# Reshaping a nanobody against an alpha/beta fold hydrolase

The target was an alpha/beta fold hydrolase from Alphaproteobacteria.

Target sequence: MCGVTAFPPILRRAFVDLTDGQVHVRRVAGSAGQVPLLCLHQSPASSLTYAEILPLFGRTAVAVDTPGFGESFRPAVRPDVPAYARWIGAVAAALGYPRIDVMGLFTGAAIASELAATRPDLVRRVVLAGPPLFDAAQRCGFVDNAWPVAPQPDGSHLQREWQRTMARPMPVPFARRCDAFNEYYRGGANAIWGELAVADYALADTLPRIAQPTLVLQPEGIHGDGAGALALLPNGRIRPIACLGYAMLQAVPDRVAAEVASFLDGDAA

Starting nanobody, numbered sequentially along the chain: QVQLVESGGGLVQAEGSLRLSCLVSGDTSSTIAIGWYRQAPGKQREFVARINYLGRIFYADSVRGRFTISKDNSKKTLYLQMGSLQPEDTAVYYCRLDTYREYWGQGTQVTVSS

Folding the sequences together gives this model.
């Protein structure tokens, strides 16, 4: 008997109440008793980053709008990566998940790493897509290239970022590209905070402390140093994804979902 | 293609020692790390010890202080010196070399009697 259901999983949106405010999520329900997968987006962005891939994981999966982004509450004070990780842990608790698998893209990979290292009671397995492993020189210079730029009353920041965004090929309908662009600026003047948090975060110190099985997804391009990250992980493995990192969840969601599901369902090592 | 051949397994009494070897052949130019893994009957395969291309060494908590990983690049051989062996160390021990894929050896049986 084939285990395929008659209906595809339905993507739902919801709000989760935390002490500090509401967090918006996109989710797909799986079977009861499965370890749910929490998915963390890059900065700036939102859970929209996972919209195409969430139905493909074959399990309960929840993509979170990191506080400060999407439709989640805006922190009053600029967070660091540990603060983001604490909020993600609180989201898991509010959803009733005593155990999770966690996946993160770029900024989300830094947050996932911090959560895994500080909450081994909560995090079973870790997926790091394009982890932002910077050397000392890159960390010193990162602030000068931080994105996005501050909003301007005449809207000139939008024209500049529209041109930058649309110069990148993305194999999704134009309307979907427009939705993604809108998510970059939903955080307003503080949308840059995610990149600043990463610039200040010593991921190289965190990775060796992650005892859990970890999958590194290495996209093409200059983002992430997957081989360097694997070298620092006690119990890691790596898979290249033949796609530029900013597009891989939309351009090749089936391939990424297959690698993730195989890892989450396979042997720990 | 990379090939890994483990040797040195066998039967040993509790508190005893064994040394495992893993001979590596083929194209290893893209090696990120190499290590030992084990699988006990009815259990999932688990990490034991690992050395990365920079020489940094990692151990599972269950073996720290009892096992020592080392390598000899001139002989293309990875070693696992196992001391203070206990019955719970009984497993098939696998060598694994990491590039952008994993290469596994066939494994060598270690049996620790009480």
């Amino acid at each position: 008997m084939c285990g395929v259901t008659a209906f595809p999983p339905i993507l739902r949106r919801a709000f989760v109440d935390l002490t500090d405010g509401q967090v918006h999520v996109r989710r797909v329900a799986g079977s009861a008793g499965q370890v749910p997968l929490l998915c963390l987006h890059q900065s700036p962005a939102s859970s929209l980053t996972y919209a195409e891939i969430l139905p493909l994981f074959g399990r309960t999966a929840v993509a979170v709008d990191t506080p400060g982004f999407g439709e989640s509450f805006r922190p009053a004070v600029r967070p660091d990566v540990p603060a983001y990780a604490r909020w993600i842990g609180a989201v898991a608790a509010a959803l009733g998940y005593p155990r999770i698998d966690v996946m993160g893209l770029f900024t989300g990979a830094a947050i996932a790493s911090e959560l895994a290292a500080t909450r081994p009671d909560l995090v079973r397995r870790v997926v790091l897509a394009g982890p932002p492993l910077f050397d000392a020189a890159q960390r010193c210079g990162f602030v000068d290239n931080a994105w996005p730029v501050a909003p301007q009353p005449d809207g000139s920041h939008l024209q500049r970022e529209w041109q930058r965004t649309m110069a990148r090929p993305m194999p999704v309908p134009f309307a979907r590209r427009c939705d993604a662009f809108n998510e970059y600026y939903r955080g307003g003047a503080n949308a840059i905070w995610g990149e600043l948090a990463v610039a200040d975060y010593a991921l190289a110190d965190t990775l060796p402390r992650i005892a859990q099985p970890t999958l590194v997804l290495q996209p093409e391009g200059i983002h992430g140093d997957g081989a360097g990250a694997l070298a620092l992980l006690p119990n890691g493995r790596i898979r290249p994804i033949a796609c530029l990192g900013y597009a891989m969840l939309q351009a090749v969601p089936d391939r990424v979902a297959a690698e993730v599901a195989s890892f989450l369902d396979g042997d720990a090592a | 293609q990379v090939q890994l051949v483990e040797s040195g397994g066998g039967l040993v009494q509790a508190e005893g020692s064994l040394r495992l070897s893993c001979l590596v052949s083929g194209d290893t130019s893209s090696t990120i790390a190499i290590g030992w893994y084990r699988q006990a009957p009815g259990k999932q395969r688990e990490f034991v010890a690992r050395i990365n291309y920079l020489g940094r060494i990692f151990y599972a908590d269950s073996v720290r202080g009892r096992f020592t990983i080392s390598k000899d690049n001139s002989k293309k051989t990875l070693y696992l010196q196992m001391g203070s062996l206990q019955p719970e160390d009984t497993a098939v021990y696998y060598c694994r070399l990491d590039t952008y894929r994993e290469y596994w050896g066939q494994g060598t049986q270690v049996t620790v009697s009480s």

All structures and effects on binding described here came from computational prediction, not from laboratory measurement.

## The CDRs around target A231

The first candidate made the changes I32Q/Y53Q/R96K in the binder. I32 had rested against target A227, L230 and A231, and Y53 against A231, while R96 hydrogen-bonded to the backbone of target G236, close to the like-charged R237. When binding was modelled, the changes hurt it badly. No reliable pose emerged, but polar glutamines may have suited the small hydrophobic patch poorly. The starting design was kept.

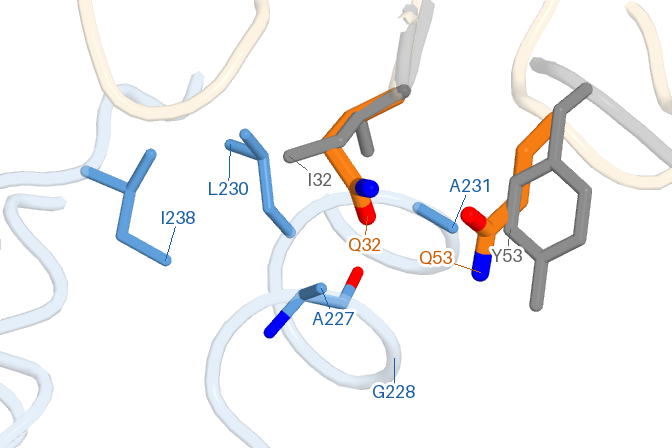
I32Q/Y53Q overlaid on the earlier pose near target A227, L230 and A231, with old side chains gray, new ones orange and target residues blue. Only one of the repeated predictions is pictured each time, with dashes for its possible hydrogen bonds; the discussion ignores those that don't recur across predictions.

Next came S30K/I34M/N52T/F58I. Binder S30 and I34 had no lasting contacts, N52 touched target A231 and hydrogen-bonded to its backbone, and F58 lay against target P208, L232 and P234. The nanobody ended up with better predicted binding, and this became the best design so far.

T52 still touched A231 without the hydrogen bond, and I58 kept P208 and L232. Binder A33 now met target A231, while binder Y37 and R50 gained hydrogen bonds to the backbones of P234 and A231, respectively. Some packing by binder Y37, F47 and R56 was lost. The compact, branched side chains may have let their neighbors settle closer, though no single change could be credited.

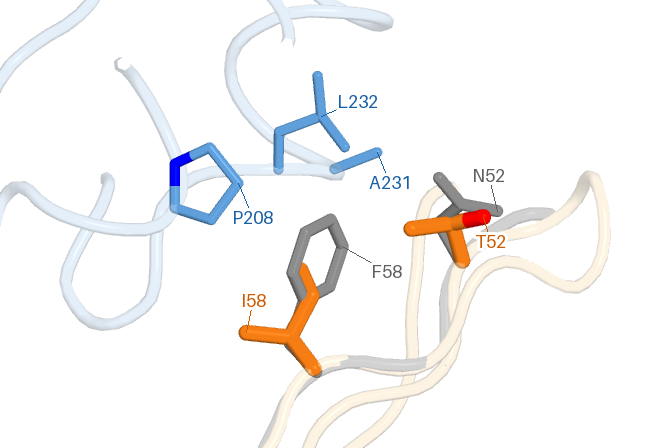
N52T/F58I near target P208, A231 and L232, with the old binder overlaid on the new pose.

## CDR3, CDR2 and the target from L230 to I238

D98I/Y100K replaced two CDR3 residues that had leaned on target L230 and I238, respectively. Compared with the best design so far, the predicted outcome was a large loss. The complex could not be modelled with confidence, but a charged lysine was plausibly a poor partner for the hydrophobic I238.

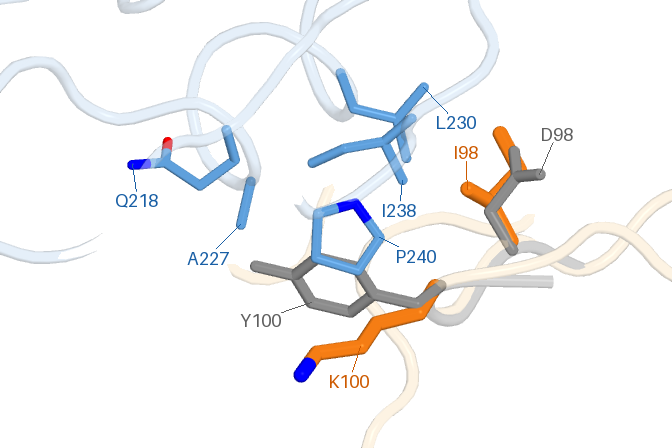
D98I/Y100K overlaid on the earlier pose near target L230 and I238.

R50I/R56S/Y100F altered both loops. Binder R50 had hydrogen-bonded to the target backbone at L230, A231 and L233, R56 had bonded to the backbone of A204 and touched L232, and Y100 had met I238. The prediction was that these changes greatly weakened binding. No trustworthy pose was found. Arginine can donate hydrogen bonds to several backbone carbonyls at once and an isoleucine side chain to none, so losing R50 was a likely contributor.

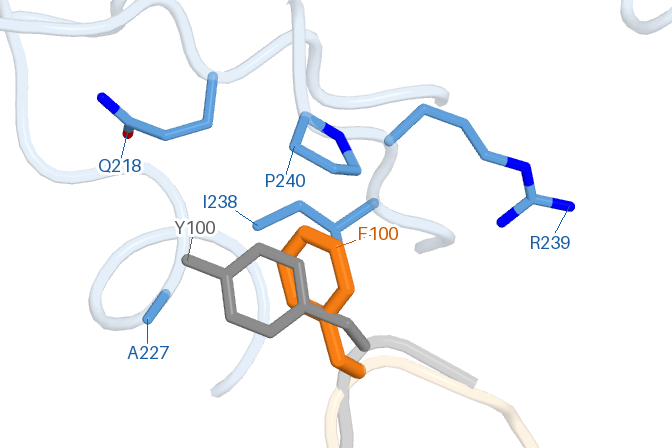
Y100F overlaid on the earlier pose near target I238 and P240.

In R56L/I58F/Y100L/R101S, the outgoing R56 had contacted target A204 and L232, I58 had touched P208 and L232, and Y100 had touched I238. Binder R101 had no steady partner. Versus the best design so far, this candidate was predicted to bind about equally well, and it was not carried forward.

The pose shifted. L56 kept only target L232, F58 spread onto L233 and P234, and L100 stayed on I238. Binder R50 gained packing on target P234, but Y37 lost its hydrogen bond there and A33 left A231. Gains and losses may have cancelled.

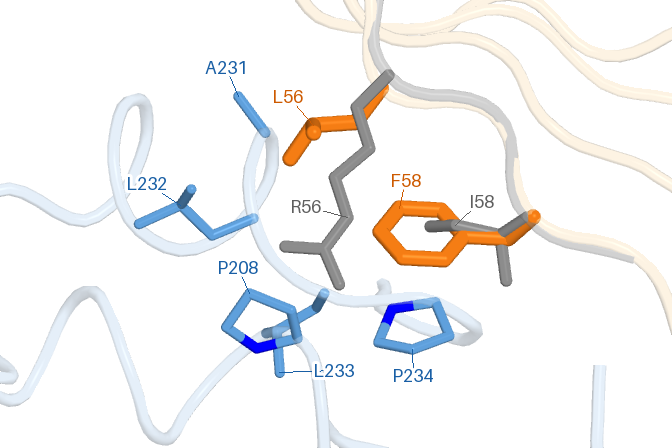
R56L/I58F near target P208, L232 and P234, with the old binder overlaid on the new pose.

Of the binder residues replaced in Y53S/L54A/Y100I, only Y100 had a steady contact at this stage, with target I238. The variant probably bound better, according to the prediction, and became the best design so far. S53 and A54 made no lasting contact, and I100 only grazed I238, so the contacts did not explain the gain.

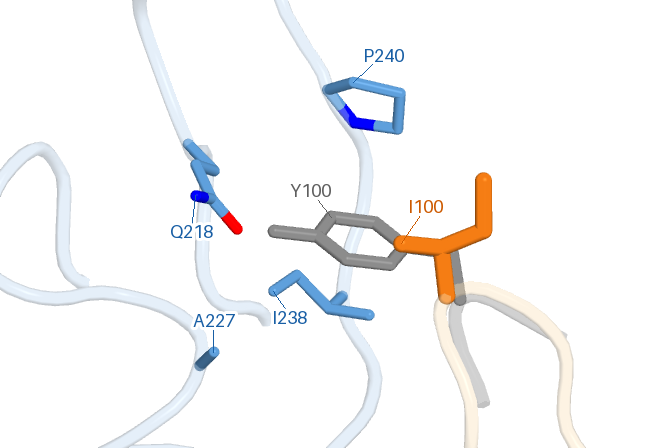
Y100I beside target Q218, A227, I238 and P240.

## The patches at target P208 and I238

R56K/I58L/I100S/E102K followed. Binder R56 had held target A204 and L232, I58 had covered P208 and L232, I100 had brushed I238, and E102 had formed a salt bridge with R237. On evaluation, the changes severely hurt predicted binding. The binder's placement was uncertain, but swapping a negative charge for a positive one beside target R237 could have turned attraction into repulsion.

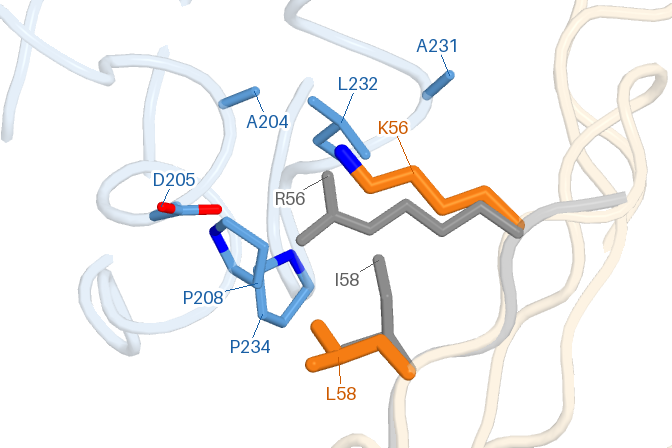
R56K/I58L overlaid on the earlier pose near target A204, P208 and L232.

I58F/I100Y restored two original aromatic residues, replacing the isoleucine on target P208 and L232 and the one at the edge of I238. The binder ended up far worse in predicted binding. F58 reached target L233 and P234 but left L232, Y100 touched Q218, I238 and P240, and binder E102 gained a salt bridge with R239. However, binder A33 lost target A231, and R56 lost its hydrogen bond to A204. The rings may have won their extra contacts by disturbing the fit elsewhere.

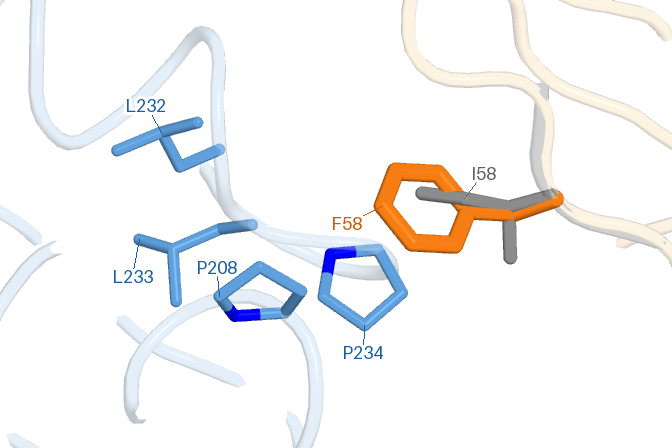
I58F near target P208, L232, L233 and P234, with the old binder overlaid on the new pose.

I58F/T99S/I100Y replaced the same isoleucines along with binder T99, which had lightly touched target L230 and I238. Against the best design so far, the computed result was a heavy loss. There was no dependable pose to inspect, but the smaller serine evidently did not rescue the aromatic pair.

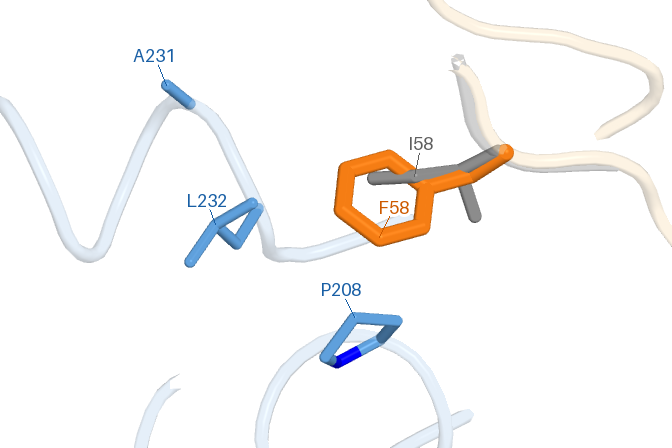
I58F overlaid on the earlier pose near target P208, A231 and L232.

## The target's A231 helix and neighboring strand

The next candidate was I32V/A33Y/R50H/R56Y. Binder I32 had sat on target A227, L230 and A231, and A33 on A231, while both arginines hydrogen-bonded to the target backbone. The modelling suggested much weaker binding and gave no convincing pose. Tyrosine may have been too large for the space at position 33, and histidine was unlikely to reproduce the reach of R50.

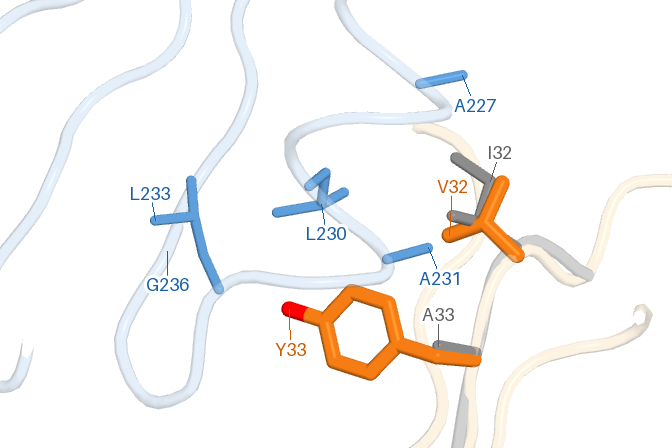
I32V/A33Y overlaid on the earlier pose near target A227, L230 and A231.

I57T/I100L changed binder I57, which had no regular target contact, and I100, which skimmed target I238. Versus the best design so far, it was predicted to bind better, and it took that place. T57 also lacked a steady contact, but L100 now packed against I238. Leucine branches farther from the backbone than isoleucine, which may have improved the fit, although T57 could have helped indirectly.

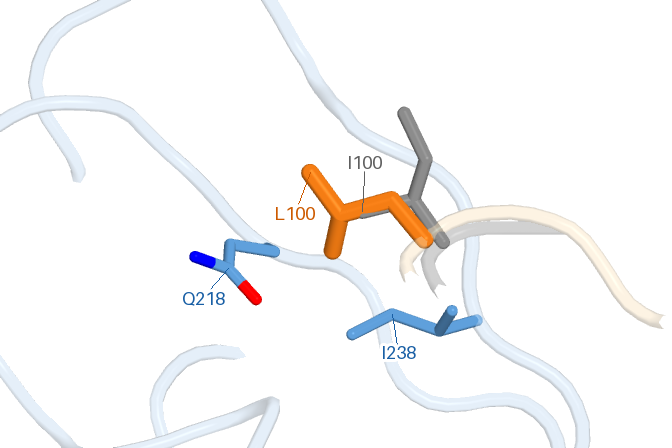
I100L beside target Q218 and I238.

T52N/A54L/I58F returned three CDR2 positions to their starting residues. T52 had touched target A231, A54 had no steady partner, and I58 had rested on P208 and L232. This variant was expected to bind far worse. N52 recovered its hydrogen bond to target A231, and F58 added P234. Yet binder A33 lost its packing, and Y37 and R50 lost their bonds to P234 and A231. This mirrored the earlier N52T/F58I changes, suggesting that the compact pair helped its neighbors engage.

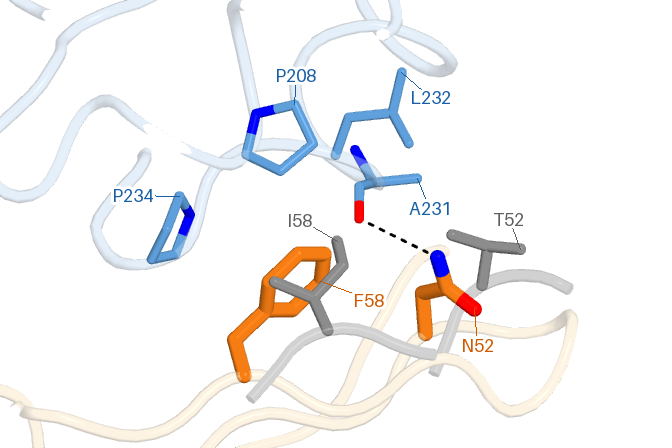
T52N/I58F beside target P208, A231, L232 and P234.

T52I/L100Y enlarged the binder residues lying on target A231 and I238, respectively. Relative to the best design so far, the predicted outcome was a large loss. I52 kept A231 and Y100 added target P240, but binder R50 stopped packing against A231 and R56 lost its bond to A204. Extra bulk at either site may have displaced the arginines.

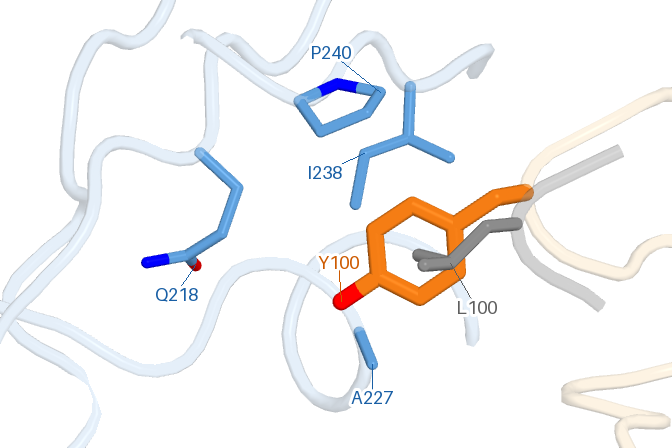
L100Y beside target Q218, A227, I238 and P240.

R96Q/T99Y/L100W/E102Q reworked CDR3. R96 had bonded to the backbone of target G236, T99 had grazed L230 and I238, L100 had met I238, and E102 had paired with R237. Binding was computed for these changes, which hurt it greatly. The pose was unresolved, but neutral glutamine could not preserve the salt bridge, and two large rings may have crowded the strand.

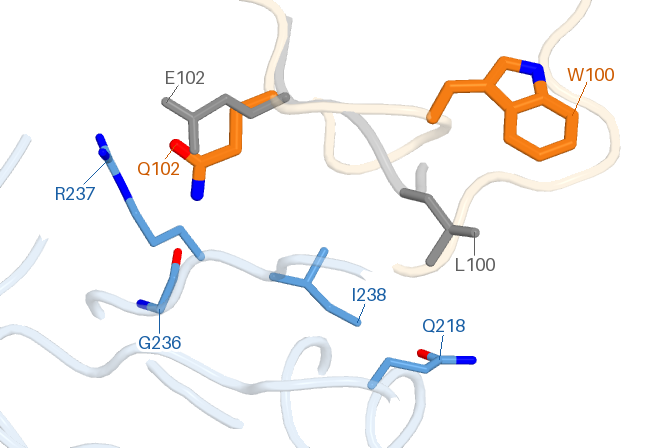
L100W/E102Q overlaid on the earlier pose near target G236, R237 and I238.

In I32M/T52A/R56V/L100Y, the outgoing I32 and T52 had touched the target helix around A231, R56 had contacted A204 and L232, and L100 had lain on I238. The nanobody ended up binding much worse in the prediction. Without a credible pose the cause stayed unclear, though valine could not have replaced the hydrogen bonding of an arginine side chain.

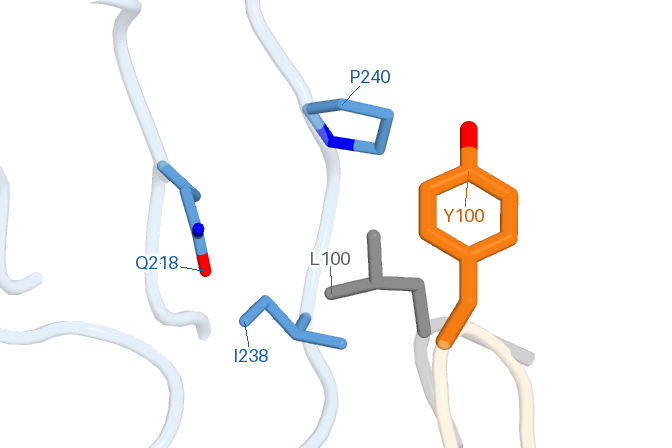
L100Y overlaid on the earlier pose near target Q218, I238 and P240.

## The whole interface

The best design overall was the I57T/I100L candidate, which carried S30K/I34M/N52T/Y53S/L54A/I57T/F58I/Y100L relative to the start. It was predicted to bind far better than the starting nanobody, with a confidently modelled interface.

Final sequence: QVQLVESGGGLVQAEGSLRLSCLVSGDTSKTIAMGWYRQAPGKQREFVARITSAGRTIYADSVRGRFTISKDNSKKTLYLQMGSLQPEDTAVYYCRLDTLREYWGQGTQVTVSS

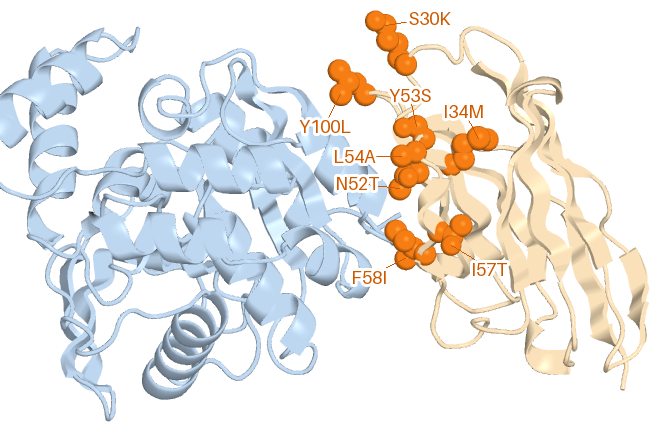
The final complex, with the target pale blue, the binder pale orange and side chains that differ from the start as orange spheres.

The predictions favored a binder that hydrogen-bonded to the target's backbone: R50 to L230, A231 and L233, R56 to A204, Y37 to P234, and R96 to G236. Binder E102 supplied a negative charge opposite target R237.

For packing, they mostly favored modest side chains: binder I32, A33 and T52 around target A231, I58 on P208 and L232, and L100 on I238. Binder F47 on target P234 and D98 on L230 completed the surface.

They disfavored candidates that removed R50, R96 or E102, put lysine at position 100, or brought aromatic rings back to positions 58 and 100, although F58 was tolerated once in a shifted pose. Because changes always came in groups, these preferences remained inferences. Added contacts from a larger side chain gave no predicted gain when neighboring hydrogen bonds to the target's backbone were lost.